Scientist: The target is the DUF2914 domain-containing protein from Thermoanaerobaculum; the sequence shown may be one domain of it.
Target sequence: MAKKGLLAVACGVLLATGLWAAEPQATAVVGTGVENRQPQGVGEEFPSQVGALFCFSEVKNYEGTLLHVWFHGEKEVARIELPVKGERFRTWSKKRIPASWTGPWRVEVQTADGKVLAEAKFTVKD
Starting VH and VL sequences: VH: EVQLVESGGDLVKPGGSLKLSCAASGFTFSSYFMSWVRQTPDKRLEWVATIFPSGSSAYYPDSVKGRFTISRDNAKNTLYLQMSSLKSEDSAMYYCARHDDPDDPFFEYWGQGTLVTVSA VL: DIVMTQSPSSLTVTAGEKVTMSCTSSQSLYDSSTGVNYLTWYQQKPGQPPKVLIYWASTRESGVPDRFTGSGSGTDFTLTISSVQAEDLAVYYCQNSLNKVRTFGGGTKLELK

Folding the sequences together gives this model.
């Protein structure tokens, strides 16, 4: 009778400690700059004369190559590889924006194998 | 702050070899195309070599192709230019340059340069 | 290769004057798929490396004063300084940014009286 109780407790502890791994997570925002590793001028609408925009990500539980994939409408226009390390990592990419490329944009934050972790949408207007 | 610091420039005889280095800091080195650009004594600027962010591919103008090899060590944040069969027309200030955007091939940041003189 | 030609080779002006310099390319630098003229202007002050001034023919780099204006398209481009300042003493270079073979103009040296 006592051996049955000990087996149940041991199994419960081992199963609880061995089954859970943290999922990769990321955030994405777009702004007009980065200072001291912080995004500046964060928004969702930008003038066509902005010149360049920055996508800033914080990434957790992922180590290796992070991708920032920039889209103008449905067209991929840039794919930027960013090394990330450790349990929490902040990184960014810059994209120069031609003034004629108005309308909807997005940046996808992906793992190296193409899993989308986050997305930032914005619009460039005249 | 982006910094690019070149080293290894020297006085060499024609036919000699020299390896230049560029130490990079203040940015994620492995994410950027890198180039060497030289300025000859008459102040003309000439592009010399470009290397992909991973180091997997490189390309050159005809004037140096086969004599110069660009390479990078992303673990050390260092860009290299191996020069061989040096000629007097290779005398120049050699700049390390960082591209900003894979699809926009102008040189956003430049180092202070390292001087190479090829003379008898 | 795309040949870049700048004129004049040098200019001497008084501070406050308007300055115009030209850059021509042997082939068009316009890319219809992007809508961009791939021409870059650099400024090189004495004892310094070149610095990006204008890209895509007419877009000022961050921190470049409004007195610098790039214009033109195709094969003909112009850099204008509306009121020259003492700190504008430099050589100005244009560069083909269209293809992998990057080529530079010979430069226009700006001097002040």
């Amino acid at each position: 009778m006592a051996k049955k109780g000990l087996l149940a407790v041991a199994c419960g502890v081992l199963l609880a400690t061995g089954l859970w791994a943290a999922e990769p997570q990321a955030t994405a925002v777009v702004g007009t700059g980065v200072e001291n590793r912080q995004p500046q001028g964060v928004g969702e609408e930008f003038p066509s004369q902005v010149g360049a925009l920055f996508c800033f990500s914080e990434v957790k539980n992922y180590e290796g190559t992070l991708l920032h994939v920039w889209f103008h409408g449905e067209k991929e226009v840039a794919r930027i590889e960013l090394p990330v390390k450790g349990e929490r990592f902040r990184t960014w990419s810059k994209k120069r924006i031609p003034a004629s490329w108005t309308g909807p944009w997005r940046v996808e934050v992906q793992t190296a194998d193409g899993k989308v972790l986050a997305e930032a949408k914005f619009t460039v207007k005249d | 702050e982006v910094q690019l610091v070149e080293s290894g420039g020297d006085l060499v005889k024609p036919g000699g070899s020299l390896k230049l280095s560029c130490a990079a800091s203040g940015f994620t080195f492995s994410s950027y195309f890198m180039s060497w650009v030289r300025q000859t004594p008459d102040k003309r600027l000439e592009w010399v070599a470009t290397i992909f962010p991973s180091g997997s591919s490189a390309y050159y103008p005809d004037s140096v192709k086969g004599r110069f090899t660009i390479s990078r060590d992303n673990a050390k944040n260092t860009l290299y230019l191996q020069m061989s069969s040096l000629k007097s027309e290779d005398s120049a200030m050699y700049y390390c340059a960082r591209h900003d955007d894979p699809d926009d091939p102008f040189f956003e940041y430049w180092g202070q340069g390292t001087l190479v003189t090829v003379s008898a | 290769d795309i040949v870049m030609t700048q004129s004049p080779s040098s200019l001497t002006v008084t501070a406050g004057e308007k300055v115009t310099m030209s850059c021509t390319s042997s082939q068009s630098l316009y890319d219809s798929s992007t809508g961009v003229n791939y021409l870059t202007w650099y400024q090189q002050k004495p004892g310094q490396p070149p610095k990006v001034l204008i890209y895509w023919a007419s877009t000022r780099e961050s921190g470049v004063p409004d007195r610098f204006t790039g214009s033109g398209s195709g094969t003909d481009f112009t850099l204008t300084i509306s009121s020259v300042q003492a700190e504008d003493l430099a050589v100005y270079y244009c560069q083909n940014s269209l293809n992998k073979v990057r080529t530079f103009g010979g430069g226009t040296k700006l001097e002040l009286k």
All structures and outcomes here are computed, not measured: each effect comes from comparing how a structure prediction model rates the interfaces.
The first variant carries the VH substitution E108W, with numbering running sequentially along each chain. What does it do to this CDR-H3 position?

Colleague: Predicted binding is weaker than the parent's. In the parent, VH Glu108 forms salt bridges with target Lys94 and Arg96. The model cannot place Trp108 reliably, so its new contacts are unknown. A likely reason for the drop is that tryptophan has no negative charge to offer those two basic residues. The parent stays as it is.

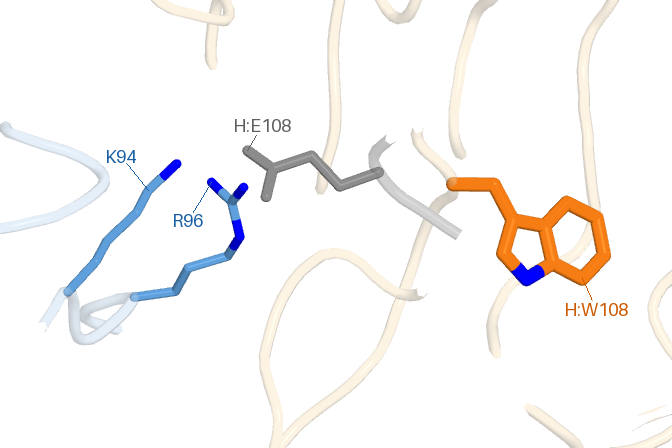
Close-up of VH E108W near target Lys94 and Arg96, with the old side chain in gray, the new one in orange and the target's residues in blue. Each close-up shows one of several predicted models, with close polar atoms joined by dashes; only those that persist from model to model count as bonds in the text.

Scientist: The next variant pairs VH D100Q, in CDR-H3, with VL Y55W, in the framework beside CDR-L2. How does the pair fare?

Colleague: The calculation puts it level with the parent. VH Asp100 sits against target Lys94 and Arg96 and has salt bridges to both; Gln100 gives those up and only grazes Ile80, Trp92, Ser93 and Lys94. VL Tyr55 hydrogen-bonds to Arg96 and to the backbone of Gly51, while Trp55 keeps just the packing against both. The VL Thr34 backbone also gains a hydrogen bond to target Ser100. Perhaps gains and losses cancel, but the pair can't be split into separate effects. The parent is unchanged.

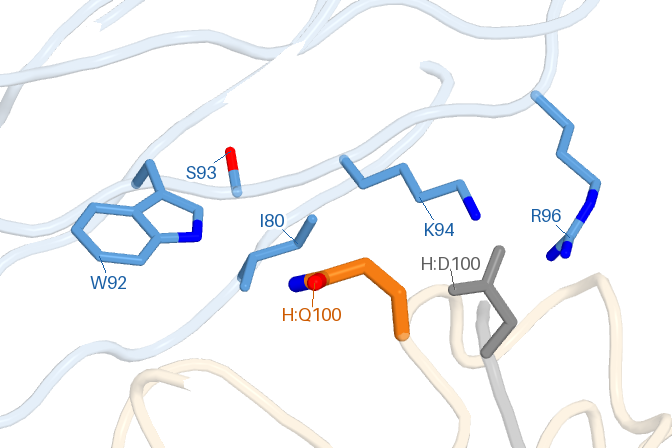
Close-up of VH D100Q with target residues Ile80, Trp92, Ser93, Lys94 and Arg96.

Scientist: VH F106I comes next, again in CDR-H3. What does replacing the aromatic ring with a branched aliphatic chain do?

Colleague: It comes out ahead in the prediction. Phe106 lies against target Arg96, and Ile106 does the same, so the listed contacts don't explain the gain. One can say only that a smaller hydrophobic side chain appears to suit this spot. F106I is carried forward into the parent.

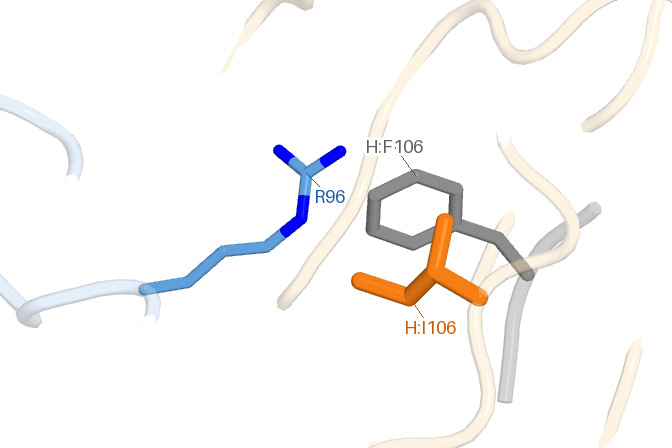
Close-up of VH F106I beside target Arg96.

Scientist: Now VH I106Y and VL Y55R are made together. Both positions face target Arg96 in the parent. What happens?

Colleague: The combination is strongly disfavored by the calculation. Ile106 and Tyr55 both rest against Arg96 beforehand; afterwards neither new side chain has a trustworthy position. A plausible contributor is VL Arg55, which would bring a positive charge towards a target residue that is already positive. Still, the two substitutions are tested only as a pair, so the blame stays shared. Ile106 and Tyr55 remain.

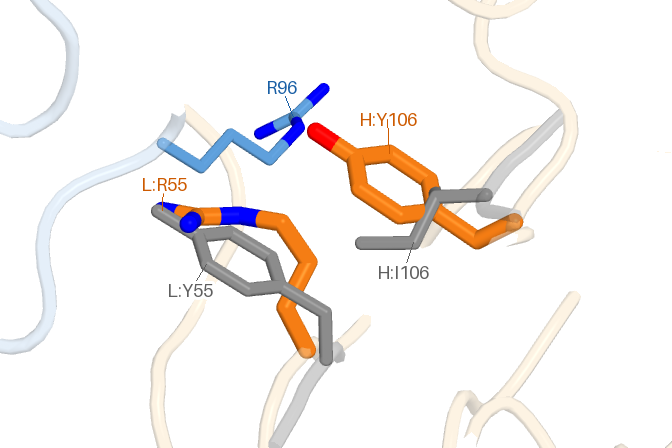
Close-up of VL Y55R and VH I106Y near target Arg96, with the variant laid onto the earlier design's pose.

Scientist: Turning to CDR-H1, one variant combines VH S31L and VH Y32M. How does it compare?

Colleague: Far behind the parent in the prediction. VH Ser31 hydrogen-bonds to target Thr91 and sits against Trp92, whereas Tyr32 has only slight contact with Phe54 and Trp92. Neither replacement is placed with confidence. Leucine's side chain cannot hydrogen-bond, which may matter at position 31, though Y32M could also contribute. Both original residues stay.

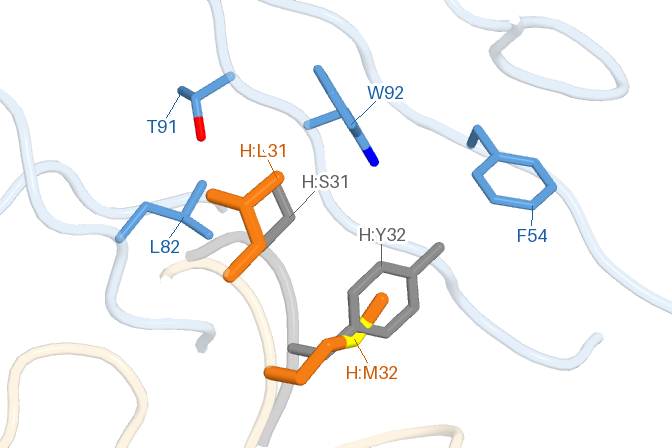
Close-up of VH S31L and VH Y32M with target residues Phe54, Leu82, Thr91 and Trp92.

Scientist: Position 31 changes again in the next variant, VH S31Y, this time alongside VH F33L. What is the result?

Colleague: Predicted binding is much weaker. Besides the Ser31 contacts with Thr91 and Trp92, this variant alters VH Phe33, which lies against target Ile80. The model gives no dependable position for Tyr31 or Leu33. Tyrosine is far larger than serine, so crowding at position 31 is one possible reason, but the loss of the Phe33 ring is tested at the same time. The parent holds.

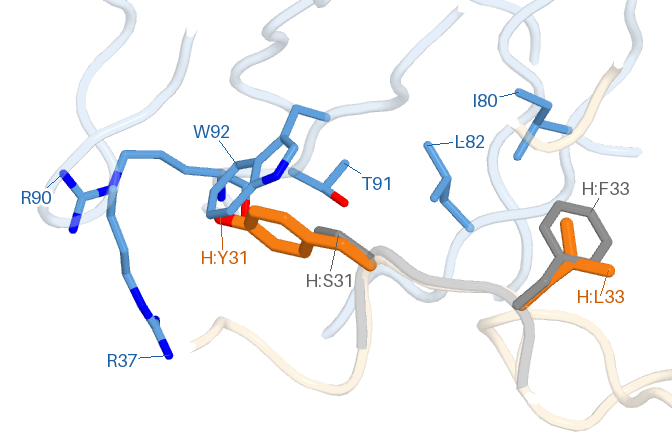
Close-up of VH S31Y and VH F33L near target residues Arg37, Ile80, Leu82, Arg90, Thr91 and Trp92, with the variant laid onto the earlier design's pose.

Scientist: And VH S31E with VH F52N, which brings in CDR-H2?

Colleague: This one is computed to be highly unfavorable. VH Phe52 normally rests against target Glu81, and Ser31 keeps its place by Thr91 and Trp92. Neither Glu31 nor Asn52 is positioned reliably. Asparagine is smaller and more polar than phenylalanine, so a loss of hydrophobic packing may be part of the cause; the pairing prevents a firmer statement. Neither substitution is kept.

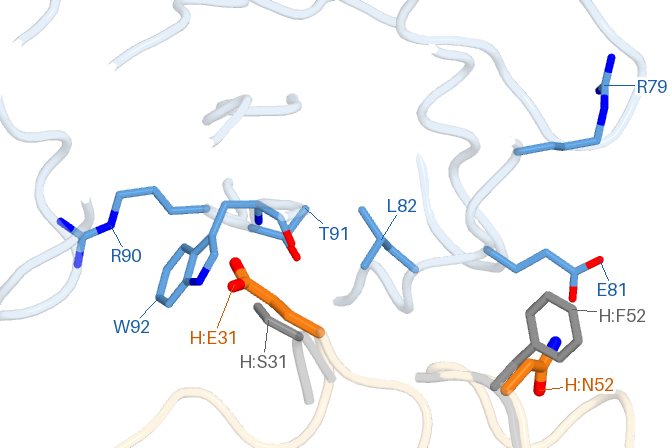
Close-up of VH S31E and VH F52N near target residues Arg79, Glu81, Leu82, Arg90, Thr91 and Trp92, with the variant laid onto the earlier design's pose.

Scientist: What about VH S54E, in CDR-H2, together with VL T34I, in CDR-L1?

Colleague: Predicted binding drops sharply. VH Ser54 pairs backbone to backbone with target Glu81 and touches Glu81, Leu82 and Pro83. VL Thr34 lies against Trp101 and hydrogen-bonds to it through its own backbone. Confidence in both new placements is lost. Glutamate at 54 would set one negative charge near another, Glu81, which is a reasonable suspicion but not an isolated effect. Ser54 and Thr34 stay.

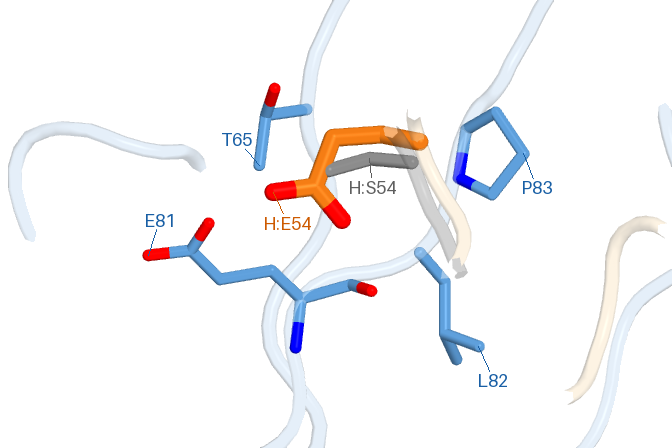
Close-up of VH S54E near target residues Thr65, Glu81, Leu82 and Pro83, with the variant laid onto the earlier design's pose.

Scientist: VH D100N, in CDR-H3, is combined with VL G35K, in CDR-L1. Where does that land?

Colleague: Well ahead of the parent in the prediction. Asp100 has salt bridges to target Lys94 and Arg96; Asn100 loses them and keeps only its packing on Lys94. VL Gly35 has no lasting contact with the target, and Lys35 merely skims Ser100. Elsewhere, VH Ser31 gains a hydrogen bond to the backbone of Trp92. These modest changes do not account for so large a gain, and the credit can't be divided. Both substitutions join the parent.

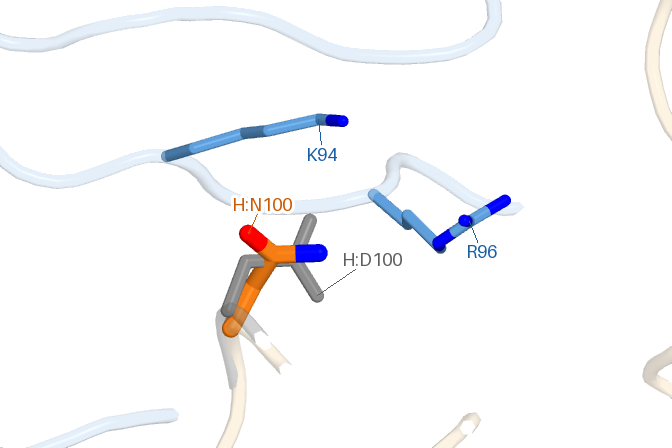
Close-up of VH D100N with target Lys94 and Arg96.

Scientist: Next is VH E108D, which keeps the negative charge on a shorter side chain, with VL Y38E in CDR-L1. How does it do?

Colleague: It is strongly disfavored by the calculation. VH Glu108 bridges to target Lys94 and Arg96, and VL Tyr38 makes only light contact with Trp101. Neither new residue has a reliable position. Aspartate may be too short to serve both basic partners, although Y38E could equally be responsible. Glu108 and Tyr38 remain.

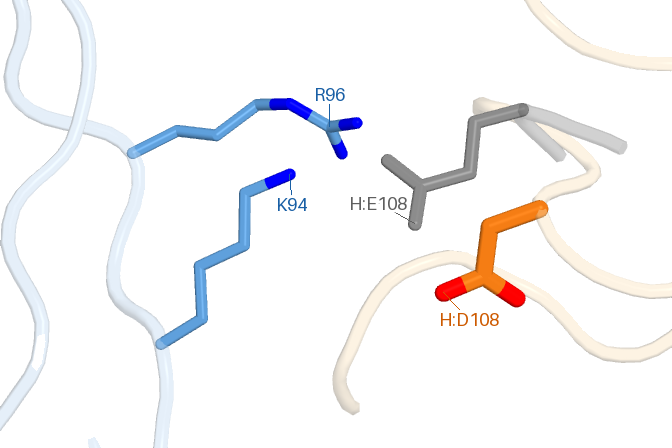
Close-up of VH E108D with target Lys94 and Arg96.

Scientist: Then a single substitution in CDR-H1, VH T28I. What does that show?

Colleague: Predicted binding is far weaker, and here the effect belongs to one change. VH Thr28 rests against target Trp92; Ile28 cannot be placed with confidence. Isoleucine lacks threonine's hydroxyl, but no hydrogen bond is listed for Thr28, so the contacts leave the size of the loss unexplained. Thr28 stays.

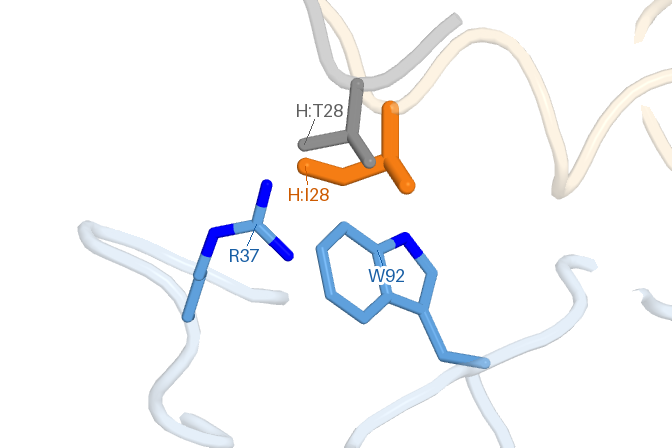
Close-up of VH T28I near target Arg37 and Trp92, with the variant laid onto the earlier design's pose.

Scientist: VH S54V and VH D101E are tried together, one in CDR-H2 and the other in CDR-H3. What is the outcome?

Colleague: The pair is computed to be favorable. Val54 keeps the backbone pairing with target Glu81 and the packing on Glu81, Leu82 and Pro83, and adds Thr65, though Ser54's side-chain hydrogen bond to the Glu81 backbone goes. Glu101 retains Asp101's salt bridge with Lys95 while also packing on it and hydrogen-bonding to the Arg96 backbone.

Around them, VH Asp104 gains a salt bridge with Arg96 and Pro105 now touches it. VH Arg98 no longer sits near the like-charged Lys94, but hydrogen bonds from Ser31 to the Trp92 backbone and from Ser56 to Glu81 disappear. The added contacts probably outweigh the lost ones. Both substitutions are carried forward, with no way to rank their shares.

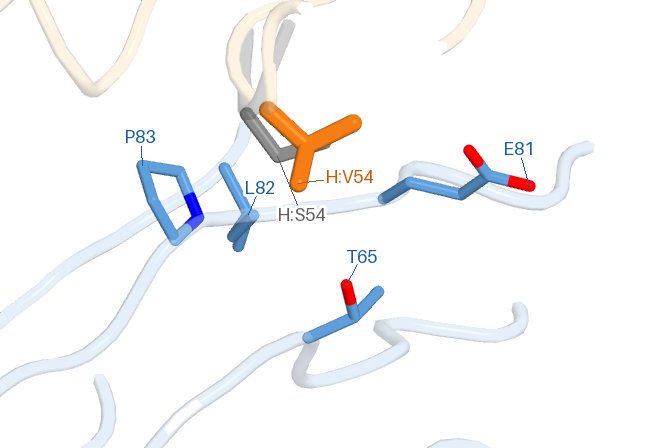
Close-up of VH S54V with target residues Thr65, Glu81, Leu82 and Pro83.

Scientist: On the light chain, VL S33E in CDR-L1 comes with VL R102I in CDR-L3. How does this variant compare?

Colleague: It falls far behind in the prediction, even though the local chemistry at 33 looks sensible. Ser33 hydrogen-bonds to target Lys75, and Glu33 replaces that with a salt bridge. Residue 102 has no lasting target contact before or after. The visible losses are on VH: Val54's backbone pairing with Glu81, and the Asp104 and Pro105 contacts with Arg96. VL Tyr55 packing on Arg96 is the one gain elsewhere. Why the heavy chain shifts is unclear. The parent is kept.

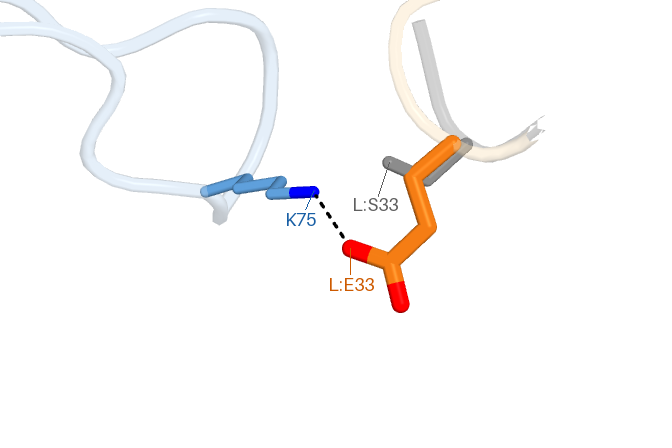
Close-up of VL S33E with target Lys75.

Scientist: VH F33A is next, paired with VL T59N in CDR-L2. What changes?

Colleague: Predicted binding is much weaker. Phe33 lies against target Ile80, and Ala33 makes no lasting contact at all. VL residue 59 has none in either version. VH Phe52 also loses Glu81, and Val54 loses Thr65 and its backbone pairing with Glu81, while VL Tyr55 gains packing on Arg96. The small alanine probably leaves Ile80 uncovered, though T59N is not ruled out as a contributor. Phe33 and Thr59 stay.

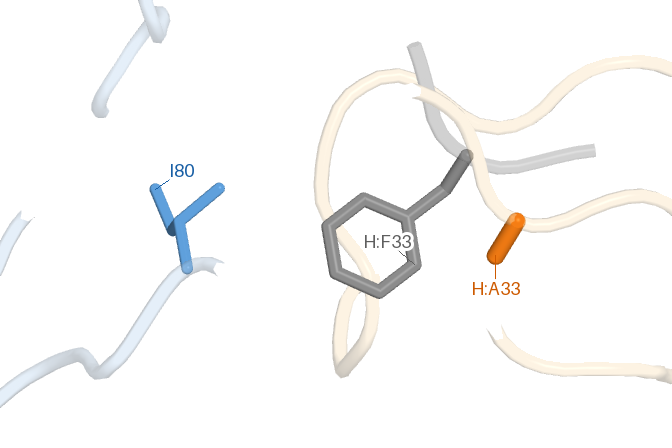
Close-up of VH F33A with target Ile80.

Scientist: Position 31 appears once more, now alone, as VH S31T. Does threonine, which also has a hydroxyl, behave like serine?

Colleague: No, it comes out behind in the prediction, though not by the large margins seen with the paired changes here. Thr31 still rests against target Trp92 but loses the hydrogen bond to Thr91. Its extra methyl may fit less well, which would agree with the other, larger residues tried at 31. Ser31 is retained.

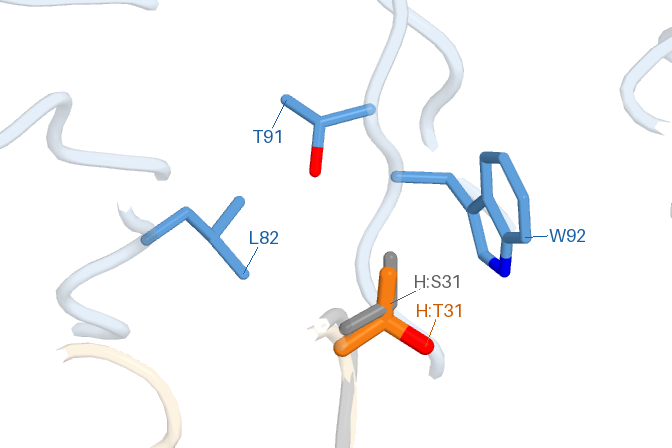
Close-up of VH S31T with target residues Leu82, Thr91 and Trp92.

Scientist: Finally, VL S33E is tested with a different partner, VL K100S in CDR-L3. Where does it end up?

Colleague: Level with the parent. Glu33 both packs on target Lys75 and forms a salt bridge with it, in place of Ser33's hydrogen bond. Residue 100 has no lasting target contact as lysine or serine. Trading one polar contact for another may simply bring no net benefit. It also suggests that S33E alone is not behind the large loss seen with R102I, although the differing partners prevent proof. The parent stands.

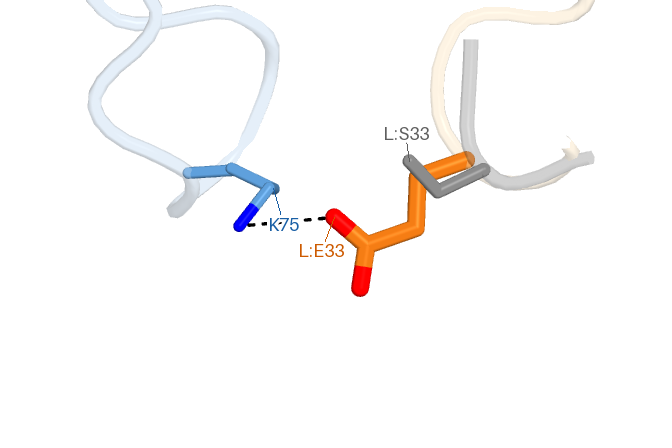
Close-up of VL S33E with target Lys75.

Scientist: So which design is the overall best?

Colleague: The parent that carries VH F106I, D100N, S54V and D101E plus VL G35K. Its predicted binding is far stronger than the starting design's; whether it truly binds is unknown.
Final VH and VL sequences: VH: EVQLVESGGDLVKPGGSLKLSCAASGFTFSSYFMSWVRQTPDKRLEWVATIFPVGSSAYYPDSVKGRFTISRDNAKNTLYLQMSSLKSEDSAMYYCARHNEPDDPIFEYWGQGTLVTVSA VL: DIVMTQSPSSLTVTAGEKVTMSCTSSQSLYDSSTKVNYLTWYQQKPGQPPKVLIYWASTRESGVPDRFTGSGSGTDFTLTISSVQAEDLAVYYCQNSLNKVRTFGGGTKLELK

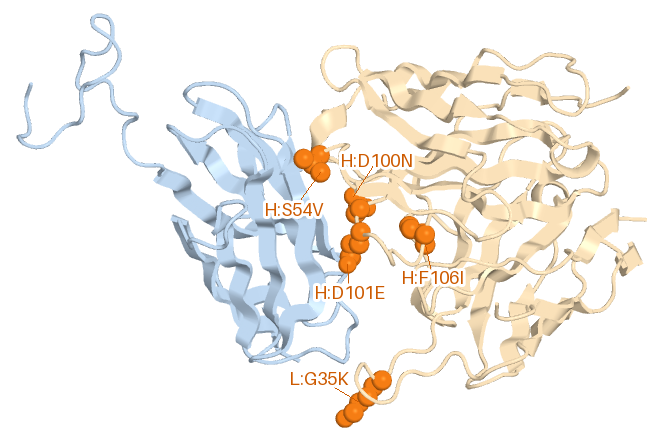
The whole final complex, with the target in pale blue, the binder in pale orange and the side chains that differ from the start as orange spheres.

Scientist: What, then, does this target want from a binder?

Colleague: The predictions favor a heavy chain that covers the target's strands from Ile80 to Leu82 and Thr91 to Arg96. In CDR-H1, they favor threonine at 28 and small, polar serine at 31; even threonine at 31 is weaker. An aromatic ring at 33 suits Ile80, since both variants lacking it do badly, though always with a second change. Phe52 looks useful against Glu81 on similar, shared evidence.

At VH 54, a compact side chain works: valine is part of a favorable pair, while glutamate, close to target Glu81, is part of a very poor one.

The basic stretch Lys94, Lys95 and Arg96 calls for acids in CDR-H3, but at particular positions. Glu108 is the best supported, and Glu101 and Asp104 contribute salt bridges in the final design. Position 100 does not need a charge, as asparagine there belongs to a strongly favored pair. At 106, isoleucine is preferred to phenylalanine.

On VL, Thr34, Val36, Trp56 and Glu61 cover Trp101, Pro98, Ile97 and Arg96, but only Thr34 is varied, and never alone. Serine and glutamate both appear acceptable at 33 for Lys75. What to avoid is bulk at VH 31, loss of the acid at VH 108, and, more tentatively, a positive charge at VL 55 beside Arg96.